Side-chain swaps in a minibinder against a putative pre-16S rRNA nuclease

The target is a putative pre-16S rRNA nuclease from Gammaproteobacteria.

Target sequence: MTTPTLILALDFGVKKMGMALGNTLTADARPFDILAMDNGQPDWDNLLGIIEQWRIDVVVVGLPLNMDGTDSMLSKRAAKFARRLAHRLGERHLPVQVYMYDERLSSHEARMMAWERGWIKHERDPIDDVSACLLVDGYFNSPELARYVGSYHDNEQKGKD

Starting binder: SEEEYRKKYEKLMKILNKAEKLSKKELEKALKKTKKIIKKVSGELKEQFLKLYGQLKFFEMDK

The predicted pose of the binder on its target:
């Protein structure tokens, strides 16, 4: 009798961010929306409002590492975004856990799966929210590979001393 | 009573467990019932129904 959990996956980008929802009840992922970003910044009230309204339990932010596992410029920005998100969730006292998930673990197989599931119709279709679905799948299949960023109850990440 | 709302929660959870098979109208009916309960409860019980509401919306949004 496990309580179902909603997961919000975020495919961070400087100009746009793909979003997907995941449901532990069915292990199902669905494209949700693509949010406009202003130099890596969302409309914070909008994003936090979505998280609150849907009672999201976990947020998973993609970590776009270089293929050799080193940080890219985008991965450093994604990590900063994830820490800011965790901080803002804490300011609102929302009990949300924030993780990052290595995007290299989202494979060519996941794009083929998006083809099979009809989430994309053409090879060059925009897949930002579909890419966020791959983060949900990764998290469901291998949650131990997720990198914890913070939560409302995590004083270490929020600098409370 | 709290026992009455716990029974309502269990009933709605059974609906949620079959939500993939429900029509849009059936899900909308469950959403309306859940929303009415949310207006009448507080604290941890309210949060439980709010989570259930989000779960029902997940299934309803694709119908």
């Amino acid at each position: 009798m496990t309580t179902p959990t909603l997961i919000l996956a975020l495919d961070f980008g400087v100009k746009k961010m793909g979003m997907a929802l995941g449901n532990t009840l069915t292990a199902d992922a669905r494209p949700f929306d693509i949010l406009a970003m202003d130099n890596g910044q969302p409309d914070w009230d909008n994003l936090l409002g979505i998280i609150e309204q849907w009672r999201i339990d976990v947020v998973v932010v993609g970590l776009p590492l270089n293929m050799d596992g080193t940080d890219s410029m985008l991965s450093k920005r994604a990590a900063k975004f994830a820490r800011r998100l965790a901080h803002r969730l804490g300011e609102r006292h929302l009990p949300v856990q924030v993780y990052m998930y290595d995007e290299r673990l989202s494979s060519h197989e996941a794009r083929m799966m998006a083809w099979e599931r009809g989430w994309i119709k053409h090879e060059r279709d925009p897949i930002d929210d579909v890419s966020a679905c791959l983060l949900v799948d990764g998290y469901f299949n291998s949650p131990e590979l997720a990198r914890y960023v913070g939560s409302y109850h995590d004083n270490e990440q929020k600098g409370k001393d | 009573s709290e026992e009455e709302y716990r029974k309502k929660y269990e009933k709605l959870m059974k609906i949620l467990n079959k939500a993939e098979k429900l029509s849009k109208k059936e899900l909308e009916k469950a959403l309306k019932k859940t929303k009415k309960i949310i207006k009448k409860v507080s604290g941890e019980l309210k949060e439980q129904f709010l989570k259930l509401y989000g779960q029902l919306k997940f299934f309803e949004m694709d119908k």

Each effect described here rests on a model's scoring of a predicted interface, so structures and outcomes alike are computed, not measured.

The first candidate combined Gln55→Ile and Lys57→Tyr in the binder's third helix, and was predicted to weaken binding greatly. Gln55 had rested on the target's Pro4 and Leu6 and hydrogen-bonded to its Asn23, while Lys57 lay against the target's Trp54. Isoleucine cannot make that side-chain hydrogen bond, but the model could not place this variant confidently, and neither swap could be blamed individually.

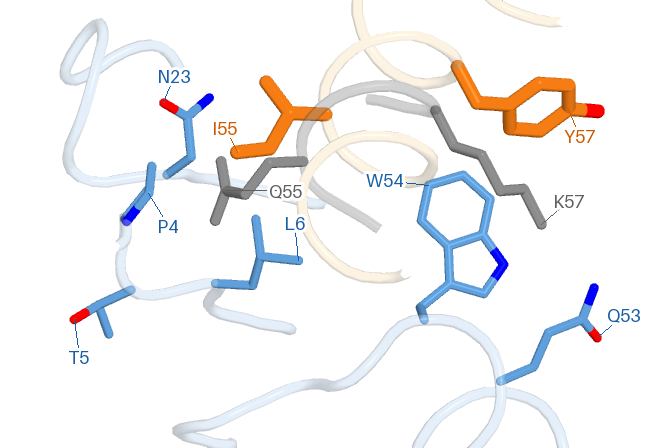
Gln55→Ile and Lys57→Tyr near the target's Pro4, Leu6, Asn23 and Trp54, with old side chains gray, new ones orange and target residues blue. These views use one predicted model apiece and draw its polar contacts as dashes; some don't hold up in repeat predictions, and the text doesn't count them.

Glu47→Trp, in the same helix, gave a large predicted loss. The glutamate had formed a salt bridge with the target's Arg55. No reliable complex emerged, but trading that charge pair for a bulky neutral ring was a plausible cause.

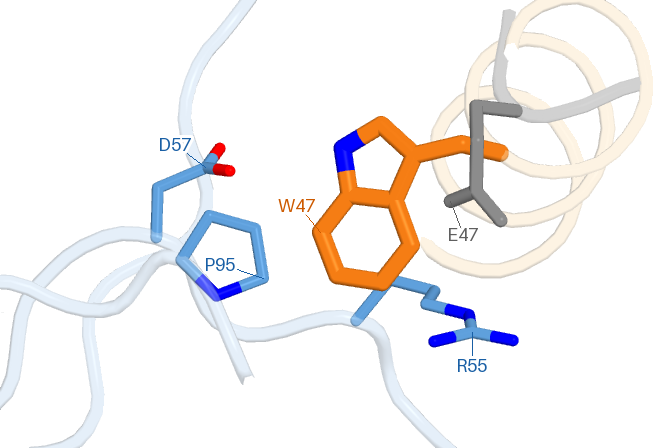
Glu47→Trp beside the target's Arg55 and Asp57.

Phe59→Pro was expected to reduce affinity sharply. Near the end of the third helix, Phe59 had covered Leu25 and Thr26 in a target loop. Proline offers much less nonpolar surface and lacks the backbone NH that a helix uses, so both packing and helix shape may have suffered. The variant's position on the target was uncertain.

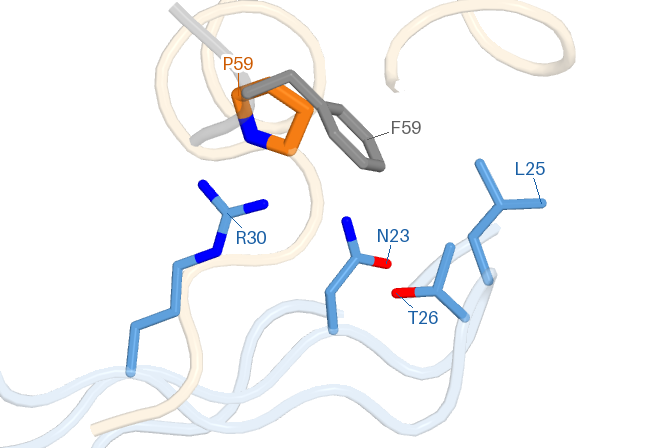
Phe59→Pro, laid onto the earlier design's pose, near the target's Leu25 and Thr26.

Glu47→Val was inferior to the baseline by the score, though less severely than tryptophan had been. It too lacked a dependable pose. With both a small and a large neutral residue faring worse, the missing salt bridge to the target's Arg55 looked like the common problem.

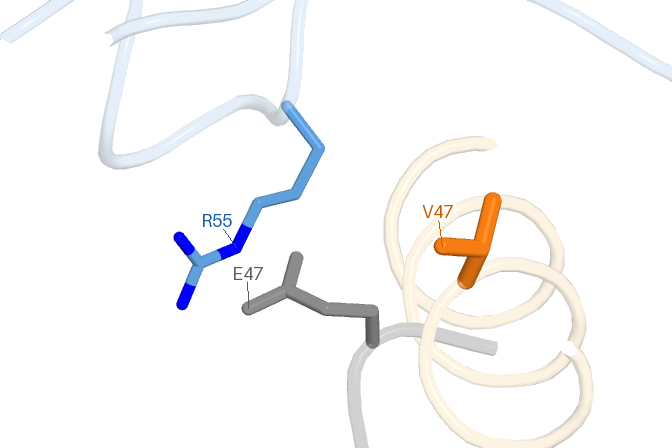
Glu47→Val next to the target's Arg55.

Together, Leu50→Gln and Phe59→Tyr were predicted to be deleterious. Binder Leu50 had leaned on the target's Arg55, and Phe59 on its Leu25 and Thr26. Both swaps put polar groups at packing positions, which can be costly without a hydrogen-bond partner. The modelled arrangement was too uncertain to show which mattered.

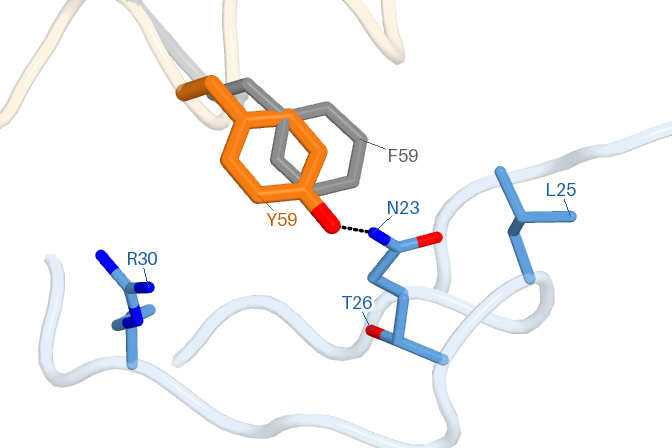
Phe59→Tyr near the target's Asn23, Leu25 and Thr26.

Asn17→Tyr, in the binder's first helix, was predicted to strengthen binding greatly. The asparagine had only grazed the target's Leu25. Tyrosine packed against both Leu25 and Met1 and hydrogen-bonded to the backbone of Thr2, so its long ring and polar tip seemed well suited to holding the target's N-terminus.

The surrounding contacts shifted too. Binder Met13 and Lys14 picked up the target's Met1, binder Leu16 moved from the target's Leu25 to Pro4, and binder Gln55 lost touch with the target's Leu6. This candidate became the baseline.

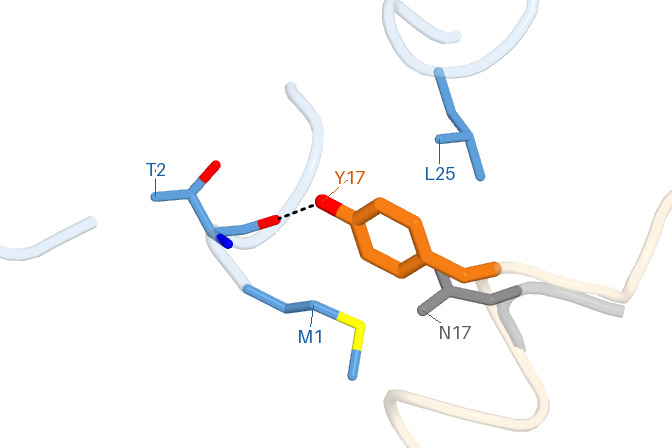
Asn17→Tyr with the target's Met1, Thr2 and Leu25.

Pairing Tyr17→Trp with Lys51→Leu produced a large predicted loss. Tryptophan lacks the hydroxyl with which tyrosine could reach the backbone of the target's Thr2. In the third helix, Lys51 had packed on the target's Arg55 and formed a salt bridge with its Asp57, a bridge leucine cannot make. Either loss could have mattered, and there was no trustworthy structure to separate them.

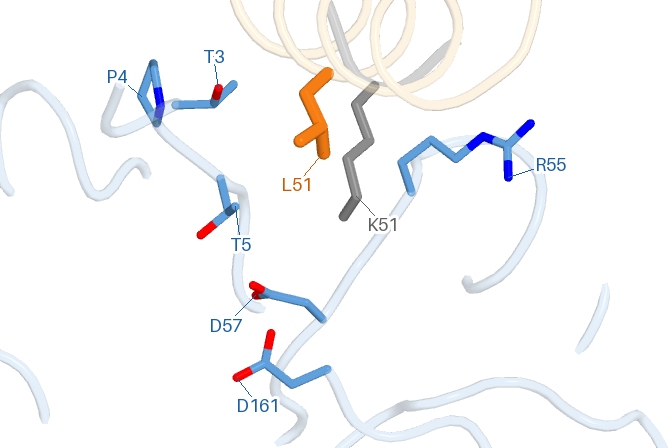
Lys51→Leu near the target's Arg55 and Asp57.

The candidate with Glu20→Ser and Met61→Asp was far inferior by the score and could not be placed with confidence. Binder Glu20 had sat near the like-charged Asp28 of the target, so removing its charge should have eased a repulsion. Met61, late in the third helix, had nestled among the target's Leu21, Arg30, Phe32 and Trp54. A short, charged aspartate on that largely nonpolar patch was the likelier culprit, although it was not tested alone.

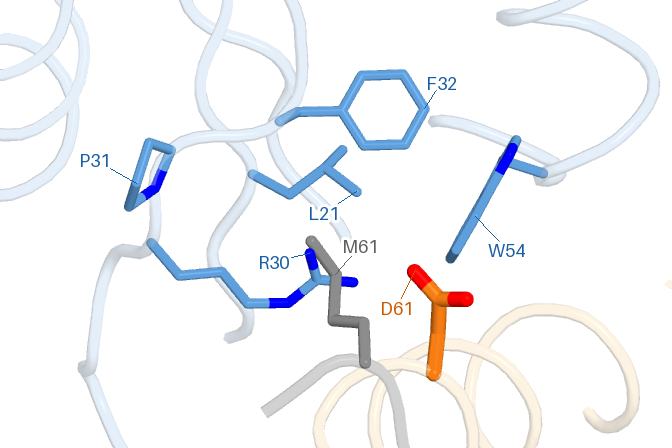
Met61→Asp among the target's Leu21, Arg30, Phe32 and Trp54.

Lys51→Glu with Met61→Leu was expected to reduce affinity. Glu51 still touched the target's Arg55, but the salt bridge to its Asp57 was gone. Leu61 kept the target's Arg30 and Phe32 while losing Leu21 and Trp54, suggesting that the branched side chain reached less far than methionine. Binder Phe59 also lost a contact with the target's Asn23. Both edited sites had given something up, so the cost may have been shared.

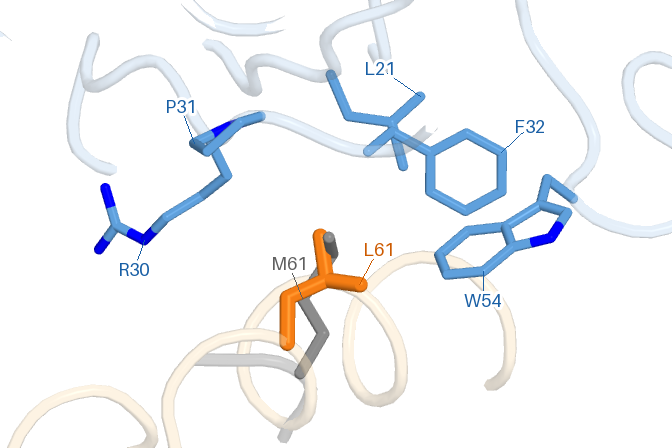
Met61→Leu with the target's Leu21, Arg30, Phe32 and Trp54.

Glu47→Pro plus Phe59→Tyr was predicted to be strongly deleterious, and the pose was unreliable. Proline removed the charge that paired with the target's Arg55 and may have distorted the binder's third helix. Tyrosine added a hydroxyl to the ring that had lain on the target's Asn23, Leu25 and Thr26. Having appeared only alongside other swaps, Tyr59 could not be judged by itself.

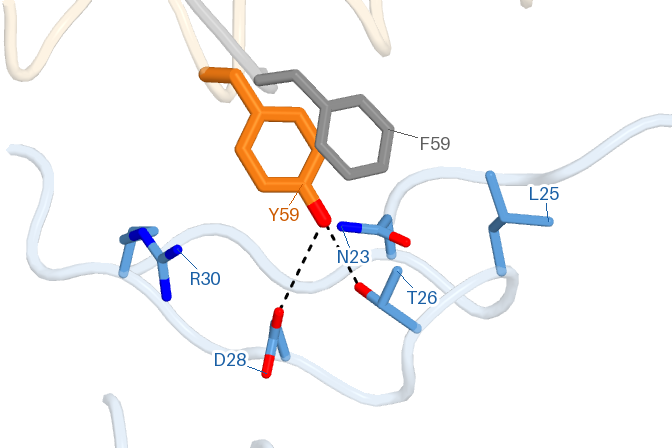
Phe59→Tyr beside the target's Asn23, Leu25, Thr26 and Asp28.

Gly54→Tyr and Gln55→Asn, adjacent in the third helix, brought a predicted gain. Glycine had made only glancing contact with the target's Leu6 and Trp54, whereas tyrosine packed on the target's helical Gln53 and Trp54 and hydrogen-bonded to Gln53. The shorter Asn55 kept glutamine's packing and backbone hydrogen bond at the target's Pro4, gave up the bond to Asn23 and recovered Leu6. Binder Met13 also gained the target's Thr2. Both swaps entered the baseline, with the credit unresolved.

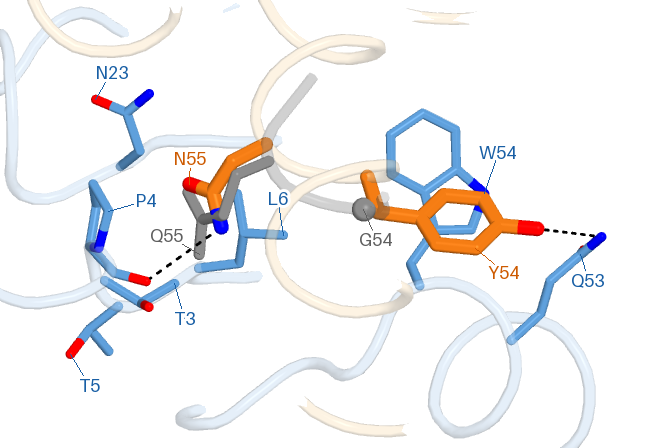
Gly54→Tyr and Gln55→Asn near the target's Pro4, Leu6, Asn23, Gln53 and Trp54.

Glu47→Asp with Phe58→Met was predicted to weaken binding. Aspartate preserved the salt bridge to the target's Arg55. Binder Phe58 had spanned the target's strand residues Leu6, Leu21, Gly22, Asn23 and Arg30, but methionine reached only Leu21, Gly22 and Asn23. That reduced coverage was the more apparent explanation. Binder Leu16 regained the target's Leu25, and Asn55 bonded to the target's Asn23, evidently without compensating.

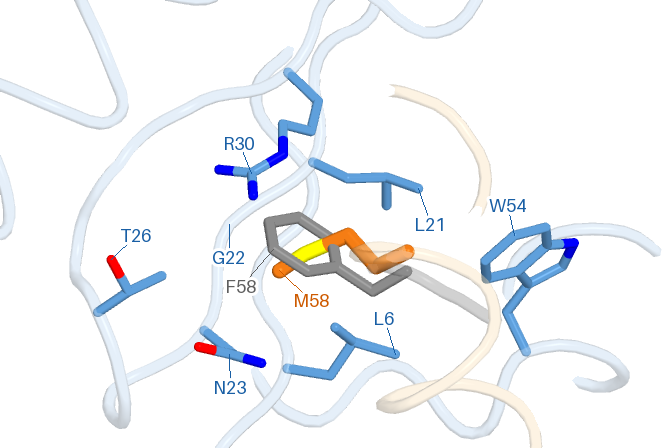
Phe58→Met over the target's Leu6, Leu21, Gly22, Asn23 and Arg30.

On its own, Phe58→Trp was inferior by the score. Tryptophan retained all of phenylalanine's partners, added the target's Asp28 and Ala29, and made hydrogen bonds involving the target's Leu21 backbone and Arg30. These contacts did not explain the result. The larger ring may have fitted less comfortably, and touching more of the target was no guarantee of a better prediction.

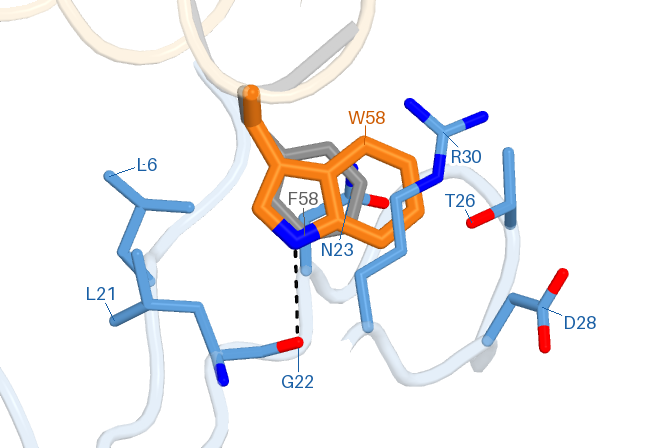
Phe58→Trp with the target's Leu6, Leu21, Gly22, Asn23, Asp28 and Arg30.

Tyr54→Ala was predicted to be neutral. Alanine still touched the target's Trp54 but lost both the packing and the hydrogen bond with its Gln53, so those interactions appeared dispensable. The earlier gain may therefore have come from Asn55, or from replacing a flexible glycine with a residue better suited to a helix. The baseline kept Tyr54.

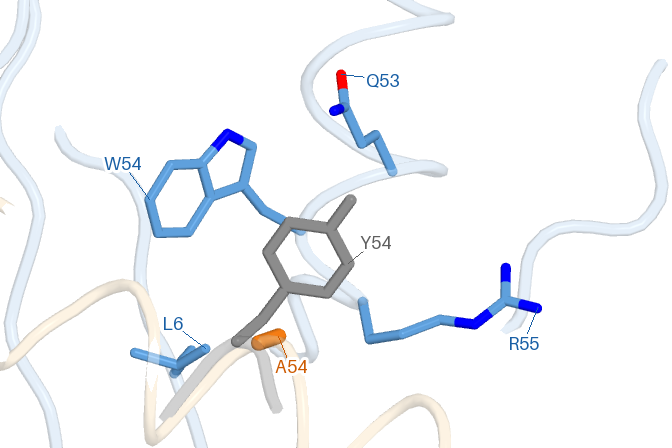
Tyr54→Ala beside the target's Gln53 and Trp54.

Tyr9→Phe together with Met61→Phe was expected to enhance affinity. In the first helix, Phe9 gave up tyrosine's hydrogen bond to the target's Thr3 and hardly contacted it. Phe61 kept methionine's contacts with the target's Leu21, Phe32 and Trp54 and added Arg30, which methionine had not been touching in this baseline. A broad ring filling that partly aromatic patch was a reasonable explanation, though neither swap was isolated. Both were carried forward.

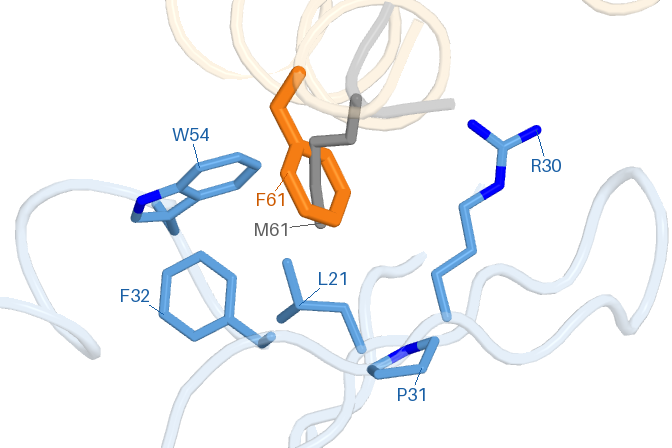
Met61→Phe among the target's Leu21, Arg30, Phe32 and Trp54.

Lys57→Phe and Phe59→Arg led to a large predicted loss, with no convincing placement on the target. Binder Lys57 had lain along the target's Trp54, where a lysine can offer both its aliphatic stem and a charge that favors aromatic faces. Arg59 put a charged group where a ring had covered the target's Leu25 and Thr26. Either change might have disrupted the interface.

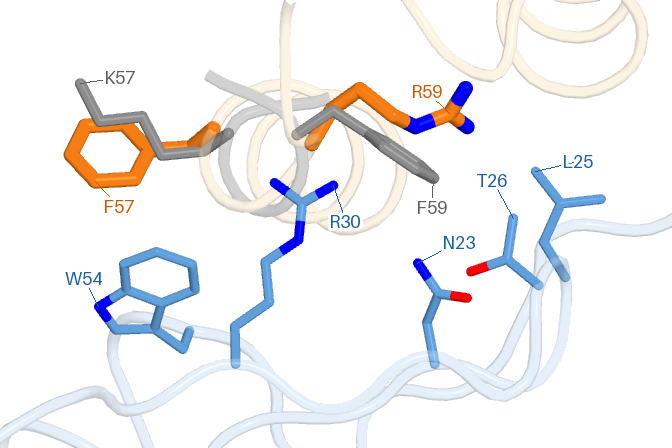
Lys57→Phe and Phe59→Arg, laid onto the earlier design's pose, near the target's Leu25, Thr26 and Trp54.

Lys14→Gln with Phe61→Tyr left predicted binding essentially unchanged. In the first helix, Gln14 packed on the target's Met1 as lysine had. Tyr61 retained phenylalanine's contacts, added the target's Pro31 and hydrogen-bonded to the backbone of its Arg30 and Pro31. Those bonds may only have repaid the cost of taking a hydroxyl out of water, or the swaps may have offset each other. Neither was kept.

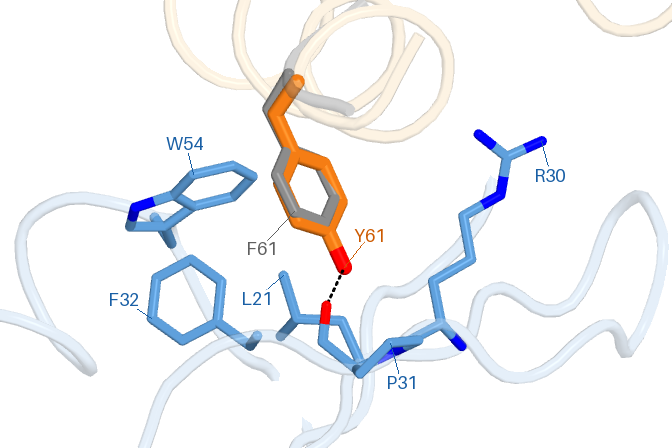
Phe61→Tyr with the target's Leu21, Arg30, Pro31, Phe32 and Trp54.

Phe59→Ile was predicted to weaken binding severely. Isoleucine held on to the target's Thr26 but lost Leu25. Binder Phe58 also lost its backbone hydrogen bond to the target's Arg30, and Lys51 came away from the target's Thr3. New contacts from binder Leu16 to the target's Leu25 and from Asn55 to its Asn23 did not make up for this. Since isoleucine is also hydrophobic, the ring's shape and reach appeared to matter.

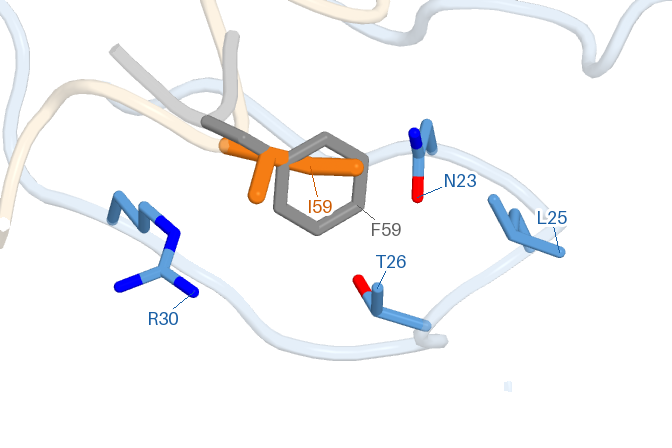
Phe59→Ile near the target's Leu25, Thr26 and Arg30.

The best design overall carried Tyr9→Phe, Asn17→Tyr, Gly54→Tyr, Gln55→Asn and Met61→Phe. It was far superior to the starting binder by the score, and its interface was modelled with confidence.

Final binder: SEEEYRKKFEKLMKILYKAEKLSKKELEKALKKTKKIIKKVSGELKEQFLKLYYNLKFFEFDK

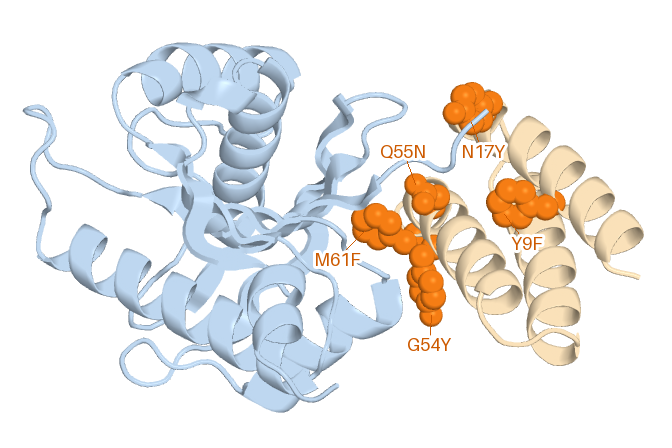
The final complex, with the target pale blue, the binder pale orange and the side chains that differ from the start as orange spheres.

The predictions favored an aromatic cluster at the end of the binder's third helix: Phe58 across the target's strands around Leu21, Gly22 and Asn23, Phe59 on its Leu25 and Thr26, and Phe61, or possibly tyrosine, against its Leu21, Arg30, Phe32 and Trp54. On the first helix they favored Tyr17, the one swap that gave a large predicted gain alone, gripping the target's N-terminus with help from binder Met13, Lys14 and Leu16.

Around that core, the favored design kept an acid at binder position 47 for the target's Arg55, Lys51 for its Asp57 and Lys57 against its Trp54, although the lysines were only ever changed in paired swaps. Binder Asp62 paired with the target's Arg30 but was never varied. Asparagine at binder position 55 suited the target's Pro4 and Leu6, while position 54 accepted alanine as readily as tyrosine.

The predictions argued against neutral residues at binder position 47, a larger ring at 58, and proline or isoleucine at 59. Less certainly, they disfavored methionine at 58, polar groups at 59, and aspartate or leucine at 61. Extra hydrogen bonds did not reliably help, and preserving the fit of the aromatic rings appeared to count for more.